Student: A phenylalanine sits on one helix of this site, near a strand and a loop that carry arginines. The target is an Rv3235 family protein from Williamsia, and the binder is a nanobody, each numbered sequentially along its chain.

Target: MPDGVDLEMRQFAIGAIKLVLEVMNRRRPVTQLSAVAIPHIADQFRTLLSTGSDRGGPPAALLRLHTQSIRPDVAEITVVYGRGHRVFAMGARVERRRVVMRAAEPGGARRRTQRCLLTAVTVG

Starting nanobody: QVQLQESGGGLVQAGGSLRLSCAASGRIGFILKTGWYRQAPGKERELVATINFGDFKKYADSVRGRFTIARDNAKNTVYLQMNSLNPEDTAVYYCNAEIRDDDTLEDYDYWGQGTQVTVSS

Computed backbone of the complex, before any changes:
């Protein structure tokens, strides 16, 4: 892995960033950020989108994405995206974390699993 | 709230193929990851194949190249195509889905009842 990031984290990063861009384009509800990010990120985007300053402009489209490992379970993401002919940057951090799943049936055992999550996003 | 129903199991000769289906029904939230696990007699349940919301697929080493996972989001169904089956694939196959409830925003772990796959020599 030339950037030190395993295939799982890289594919998560691509999928998660595409989901973020869809939310920025208002083609996906902000609540779906909870699937890929810690709760504070959804709050951040809820505030960002409430301004409405980007309504009617060209949609955000992914141009380039780079990943770089910081630690075995932590990577930074550098994103370049475009709106029409304008180019913008986004930074993010992904962490592989242990999470606990609730059992669906009453009295069922909880299950621990590892899941990648965005833990920081900075929109330029 | 969510029910998972497997189908497509059965008895097949070595070298044969089967296609498992798992249909999710009920009030389905956001599916984070779904897939298949199996448990042979006297063994622990093991991952066979999973697919997450971003189309990342993961396979156990023992099935890579022979099994293919796919999903149909319109039907809330995940499939496992199993080719070149051998007797070591004999197990109960369980469908699993990790789903976020749209209302509570809690993550739930759903399992099907299992479907038997038996591969004879």
């Amino acid at each position: 892995m030339p950037d030190g990031v395993d295939l799982e984290m890289r594919q998560f990063a691509i999928g998660a960033i595409k989901l973020v861009l869809e939310v920025m384009n208002r083609r996906r509800p902000v609540t779906q950020l909870s699937a890929v990010a810690i709760p504070h990120i959804a709050d951040q985007f809820r505030t960002l989108l409430s301004t409405g300053s980007d309504r009617g402009g060209p949609p955000a489209a992914l141009l380039r994405l780079h990943t770089q490992s910081i630690r075995p379970d932590v990577a930074e993401i550098t994103v370049v995206y475009g709106r029409g002919h304008r180019v913008f940057a986004m930074g993010a951090r992904v962490e592989r974390r242990r999470v606990v799943m609730r059992a669906a049936e009453p009295g069922g055992a909880r299950r621990r699993t590892q899941r990648c999550l965005l833990t920081a996003v900075t929109v330029g | 709230q969510v029910q998972l129903q497997e189908s497509g199991g059965g008895l097949v000769q070595a070298g044969g193929s089967l296609r498992l289906s798992c249909a999710a029904s009920g009030r389905i939230g956001f599916i984070l990851k779904t897939g298949w696990y199996r448990q042979a007699p006297g063994k622990e349940r093991e991952l066979v194949a999973t697919i997450n919301f971003g189309d990342f697929k993961k396979y156990a080493d023992s099935v890579r190249g022979r099994f293919t996972i796919a999903r149909d989001n319109a039907k809330n169904t995940v499939y496992l195509q199993m080719n070149s089956l051998n007797p070591e694939d004999t197990a109960v196959y369980y469908c699993n889905a990790e789903i976020r409830d749209d209302d509570t925003l809690e993550d739930y772990d759903y399992w099907g009842q299992g479907t038997q796959v038996t591969v004879s020599s």

Tutor: The structures and outcomes here are all computed, and none is measured. Each trial is compared with the parent, the best design so far.

Student: What happens with F to Y at both positions 53 and 56, in CDR2?

Tutor: The modelled interface deteriorates. In the parent, F53 rests against target F12, L19 and V36, and F56 against target E8 and Q11. The tyrosine version cannot be placed reliably. A hydroxyl may suit that greasy patch poorly, but neither replacement is tested alone.

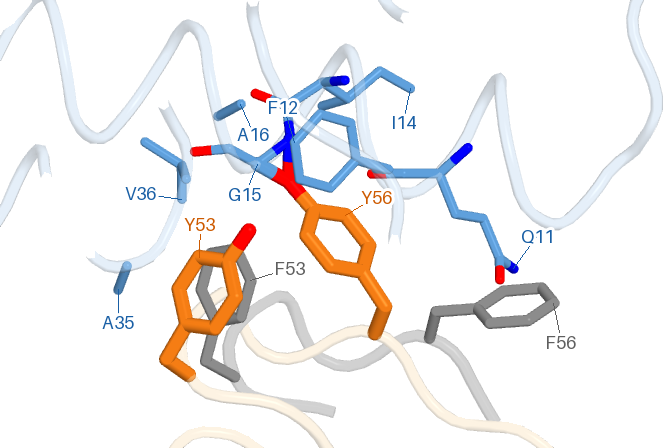
F to Y at positions 53 and 56, with old side chains gray, new ones orange, and target residues, including Q11, F12 and V36, blue. The close-ups each come from a single predicted structure, whose polar contacts are dashed; the text follows the consensus of the predictions, so the two can differ.

Student: And E to D at position 106, in CDR3?

Tutor: It is predicted to be harmless, and the parent stays. The shorter acid still touches target R102 and forms a salt bridge with it.

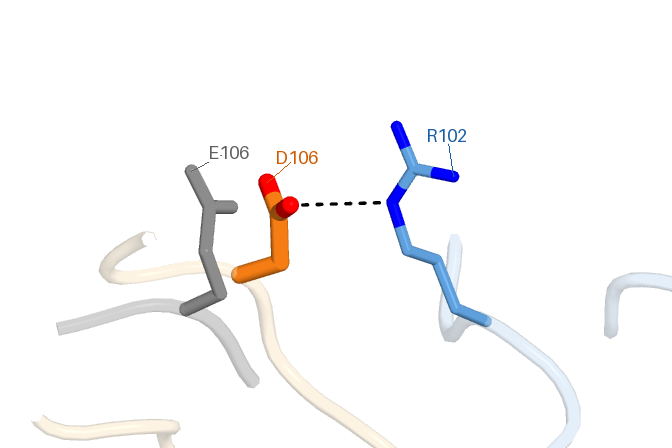
E to D at position 106, beside target R102.

Student: What about R to H at position 100, in CDR3?

Tutor: The modelled interaction gets much stronger, and this becomes the parent. The arginine hydrogen-bonds to the backbone of target S34 but puts positive charge near target R115. Histidine also bonds to S34 and adds contact with target A35. Being mostly neutral, it probably relieves repulsion, and the gain comes even though binder E98 loses its salt bridge to R115.

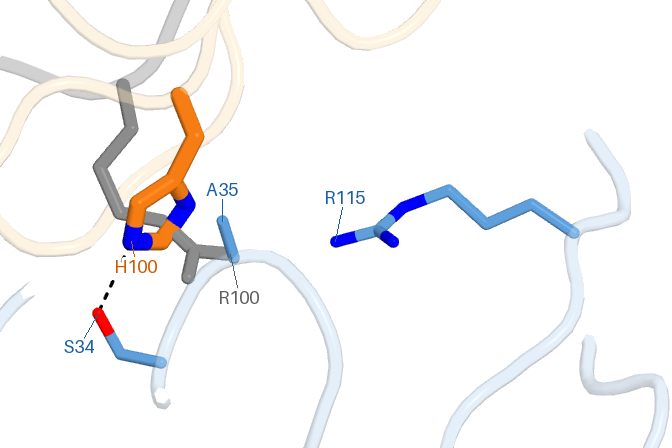
R to H at position 100, with target S34, A35 and R115.

Student: How does L to G at position 32, in CDR1, fare?

Tutor: It brings a large predicted loss, so leucine stays. L32 lies against target A35 and R115, while glycine makes no lasting contact. Binder F53 picks up target A16, but removing the leucine side chain may leave a gap and loosen the loop.

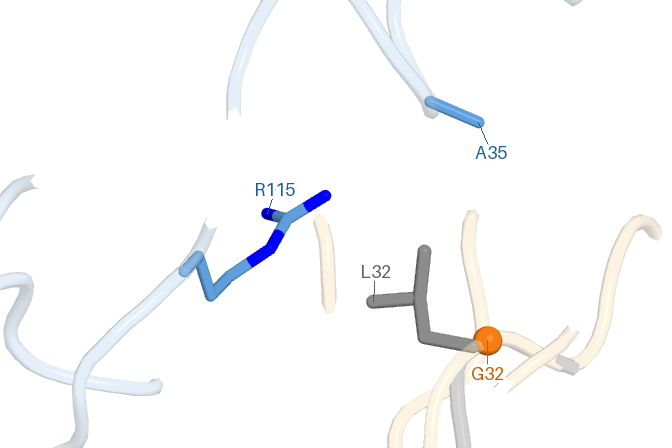
L to G at position 32, with target A35 and R115.

Student: And N to A at position 52, in CDR2?

Tutor: The modelled interface improves, and alanine is carried forward. N52 only grazes target E8, and alanine has no steady contact. The benefit may be indirect, since binder F30 now reaches target V36 and binder F53 reaches target A16, as though a smaller neighbour lets the rings settle.

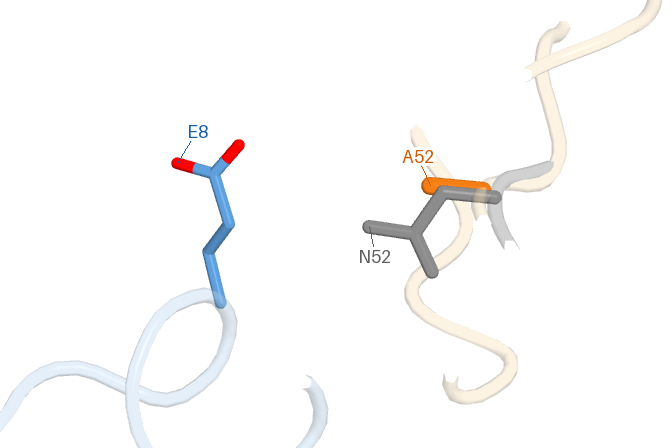
N to A at position 52, near target E8.

Student: What about D to L at position 102 with D to P at position 109, both in CDR3?

Tutor: The pair is predicted to be helpful, and both join the parent. Binder position 102 trades a hydrogen bond to target S34 for packing against target Q32. At 109, proline keeps contact with target M101 and adds A103, but gives up backbone hydrogen bonds to target R102 and A104 and a salt bridge to R111. Binder Y110 also leaves A104. Added packing and a stiffer loop may compensate, though neither replacement can take the credit alone.

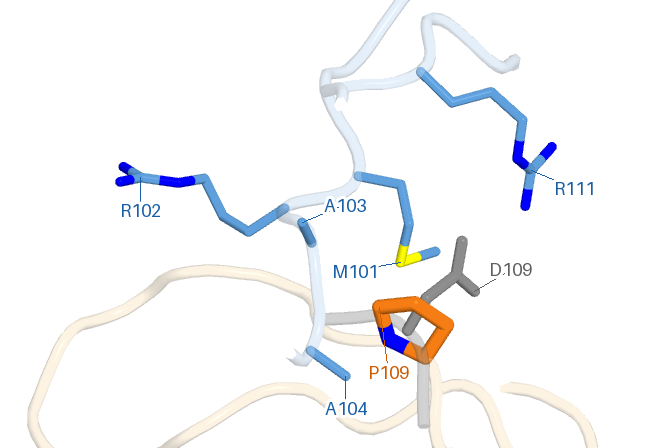
D to P at position 109, with target M101, R102, A103, A104 and R111.

Student: Then what does P to E at position 109 do?

Tutor: The modelled interaction is about the same, so proline stays. Glutamate restores those backbone bonds and the salt bridge, and binder Y110 returns to target A104. Contact with target A103 goes, however, and binder F30 leaves target Q32. The exchanges may simply cancel.

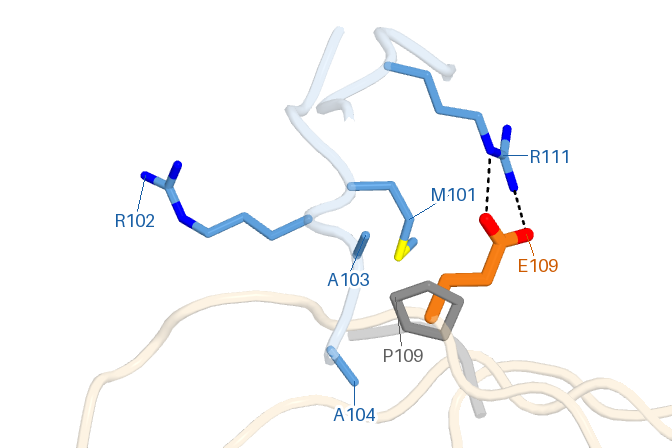
P to E at position 109, with target M101 through A104 and R111.

Student: And F to P at position 53?

Tutor: The modelled interaction gets far weaker, and the parent is kept. The ring covers target F12, G15, A16, L19 and V36, whereas proline merely brushes Q11. Binder F30 also loses target Q32, and binder F56 its backbone hydrogen bond to Q11. Proline probably cannot fill this nonpolar surface and may distort CDR2.

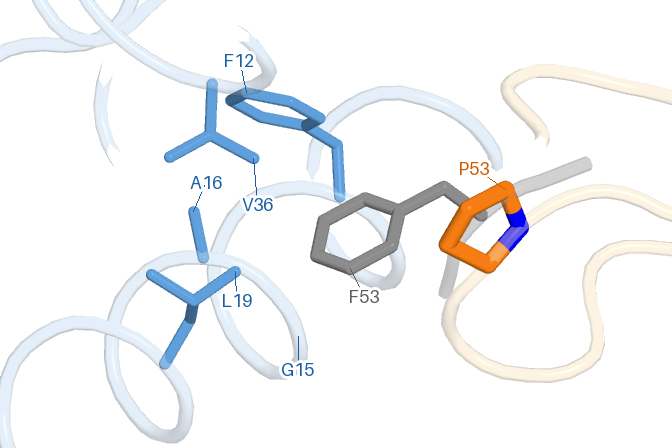
F to P at position 53, with target F12, G15, A16, L19 and V36.

Student: Next door, what about G to Y at position 54?

Tutor: There is no clear predicted change, and glycine remains. Glycine scarcely reaches target Q11, while tyrosine hydrogen-bonds to target E8 and lies against E8, Q11 and F12. Yet binder F53 loses target G15 and A16, and binder F30 loses target V36, so the new contacts seem to come at the expense of old ones.

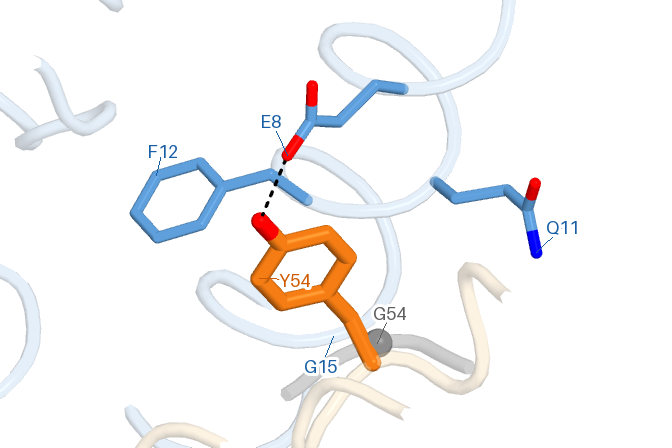
G to Y at position 54, with target E8, Q11, F12 and G15.

Student: And G to N at position 54?

Tutor: That is predicted to be harmful and is dropped. Asparagine adds a hydrogen bond to the backbone of target Q11, but binder F53 loses target A16 and L19, and binder F30 loses target V36. It apparently unsettles the rings as tyrosine does, without the compensating packing.

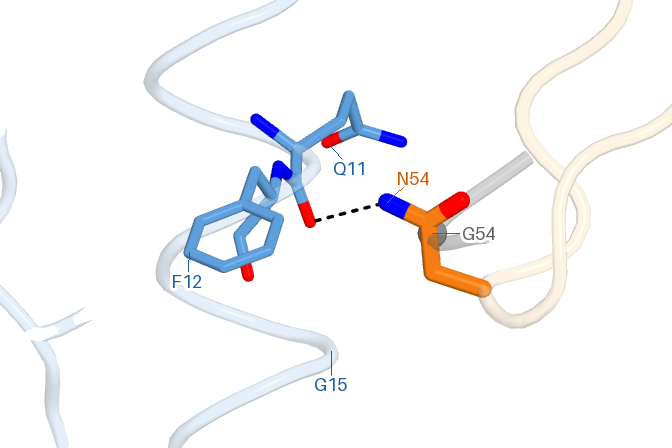
G to N at position 54, with target Q11, F12 and G15.

Student: Back in CDR3, how about D to N at position 107?

Tutor: The modelled interface holds level, and the parent stays. The salt bridge to target R115 disappears, as does binder F53's contact with target L19. Packing against target M101 and the backbone bond to R102 persist, so the charge looks dispensable.

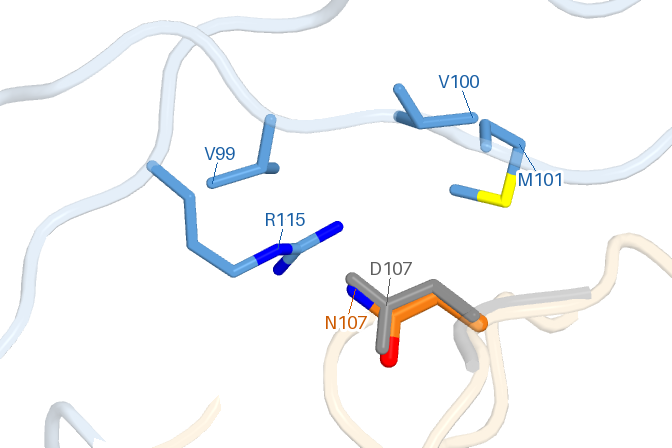
D to N at position 107, with target V99, V100, M101 and R115.

Student: What comes of F to Y at position 30, in CDR1?

Tutor: A predicted loss, so phenylalanine stays. Both rings touch target L19, Q32 and A35, but tyrosine misses V36, and binder F53 loses L19. Accommodating the hydroxyl may shift the ring on this largely nonpolar surface.

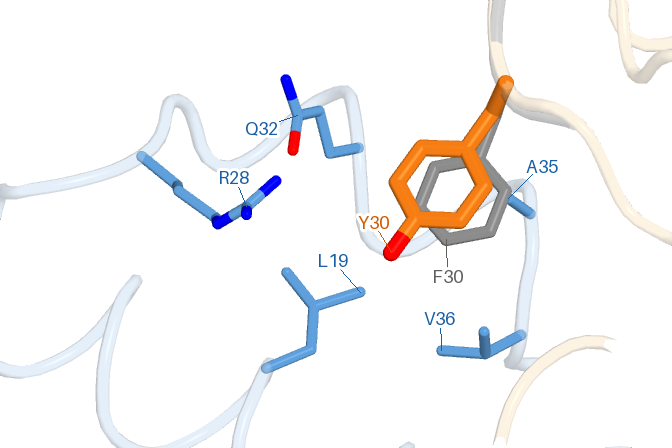
F to Y at position 30, with target L19, R28, Q32, A35 and V36.

Student: And P to N at position 109?

Tutor: It is predicted to be harmless but is not adopted. Asparagine gives up target A103 and regains the backbone bonds to R102 and A104, while binder Y110 again meets A104. Every residue tried here touches target M101, and the position seems tolerant.

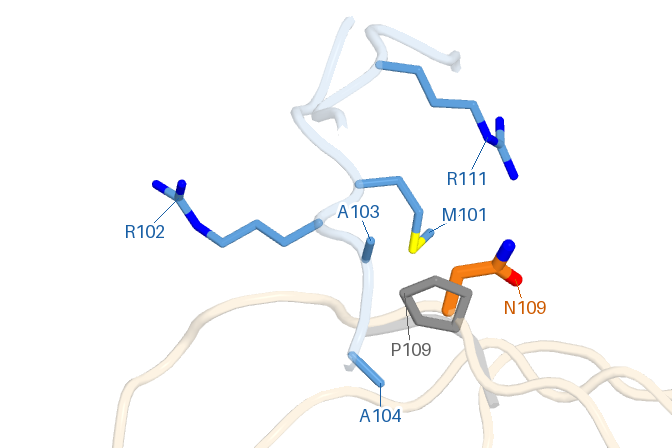
P to N at position 109, with target M101 through A104 and R111.

Student: What about D to E at position 107?

Tutor: The modelled interaction is essentially unchanged, and aspartate stays. Glutamate keeps the same contacts with target M101, R102 and R115. The bond to R102 joins backbone to backbone, which may explain why side-chain length matters little.

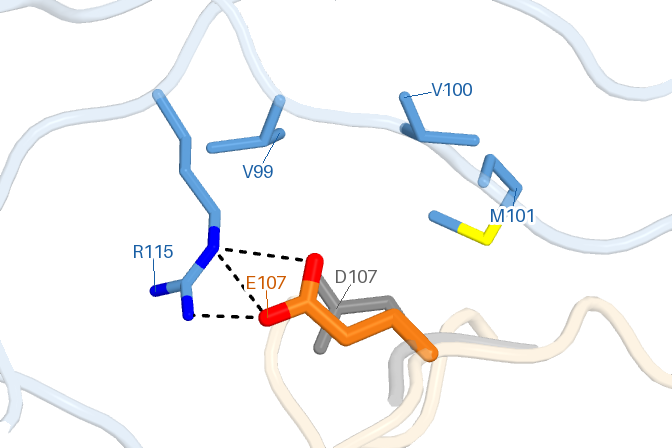
D to E at position 107, with target V99, V100, M101 and R115.

Student: How does F to R at position 30 fare with E to F at position 98, in CDR3?

Tutor: The modelled interface deteriorates sharply, and neither is kept. Arginine hydrogen-bonds to target Q32 but abandons L19 and V36 and approaches the positive target R28. F98 still touches target M101 but cannot form the salt bridge to R111. Binder F53 loses L19, and binder H100 and D107 lose their bonds to the target backbone. Either replacement could contribute.

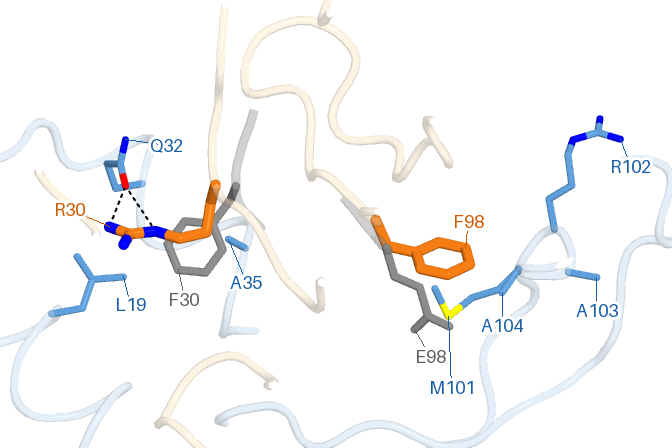
F to R at position 30 and E to F at position 98, with target residues including L19, Q32, A35 and M101.

Student: And F to R at position 53 with E to A at position 106?

Tutor: Together they give a large predicted loss, leaving the parent in place. Arginine forfeits the ring's whole nonpolar patch and sits near target R28. Alanine still touches target R102, without the salt bridge. Lost packing and repulsion are plausible causes, but this trial does not separate the replacements.

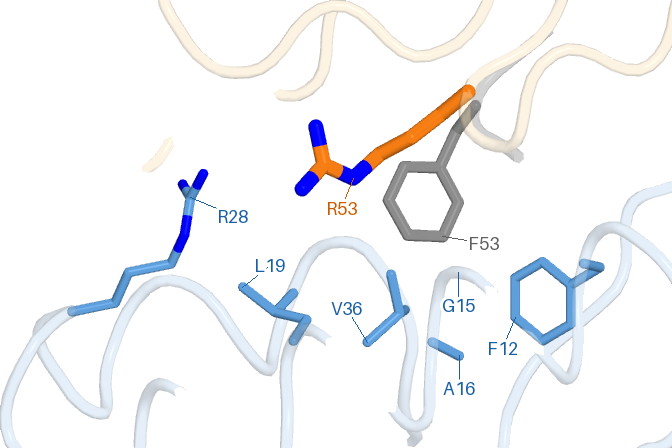
F to R at position 53, with target F12, G15, A16, L19, R28 and V36.

Student: What about F to R at position 30 with Y to D at position 108, in CDR3?

Tutor: The modelled interaction gets much weaker, and the parent stands. Aspartate keeps tyrosine's contact with target R102 and adds a salt bridge, and binder P109 now touches R102 too. But binder R30 again leaves target L19 and V36 and nears R28, while binder F53 loses L19. Arginine at 30 is the common suspect in both of its pairs, though it is never tested alone.

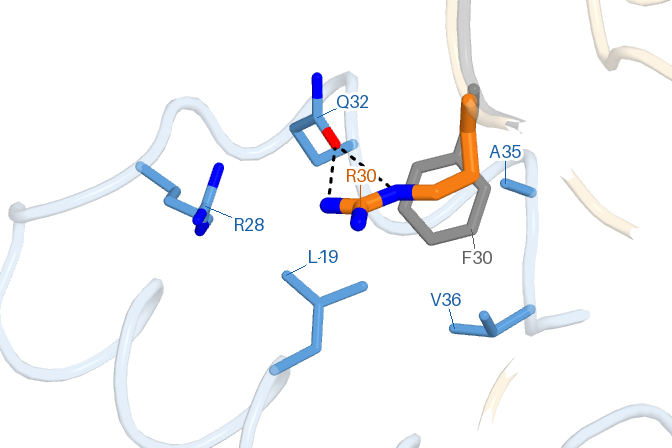
F to R at position 30, with target L19, R28, Q32, A35 and V36.

Student: Which design comes out best overall?

Tutor: The one carrying N to A at position 52, R to H at position 100, D to L at position 102 and D to P at position 109. It shows a large predicted gain over the start, and its interface is modelled with confidence.

Final nanobody: QVQLQESGGGLVQAGGSLRLSCAASGRIGFILKTGWYRQAPGKERELVATIAFGDFKKYADSVRGRFTIARDNAKNTVYLQMNSLNPEDTAVYYCNAEIHDLDTLEDYPYWGQGTQVTVSS

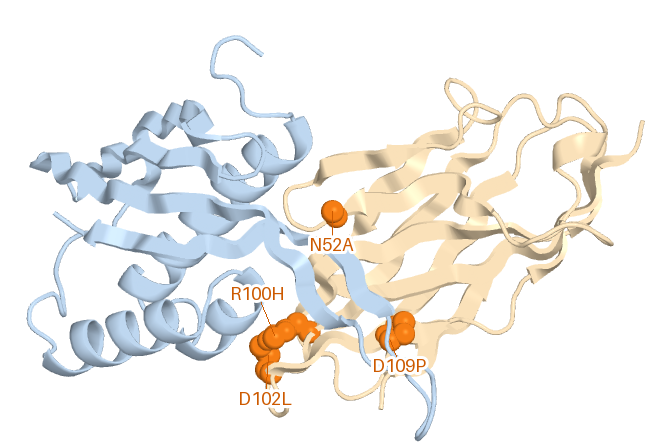
The whole final complex, with the target pale blue, the binder pale orange, and side chains that differ from the start as orange spheres.

Student: So what does this target want from a binder?

Tutor: The predictions favor phenylalanines at binder positions 30 and 53, covering the helical surface around target F12, L19 and V36, with binder F56 alongside. They also favor leucine at 32, small residues at 52 and 54, and histidine over arginine at 100.

Along the target's strand and loop, the preferred design packs CDR3 against M101, bonds to the backbone of R102 and sets acids opposite the arginines. Binder L102 and P109 are favored as a pair, while positions 106, 107 and 109 tolerate the single replacements tried, so not every salt bridge seems necessary.

The predictions argue against stripping the nonpolar side chain from 32 or 53, adding hydroxyls to the central rings, or placing positive charge near target R28 or R115. A new polar contact appears to be worth little when it costs the phenylalanines their packing.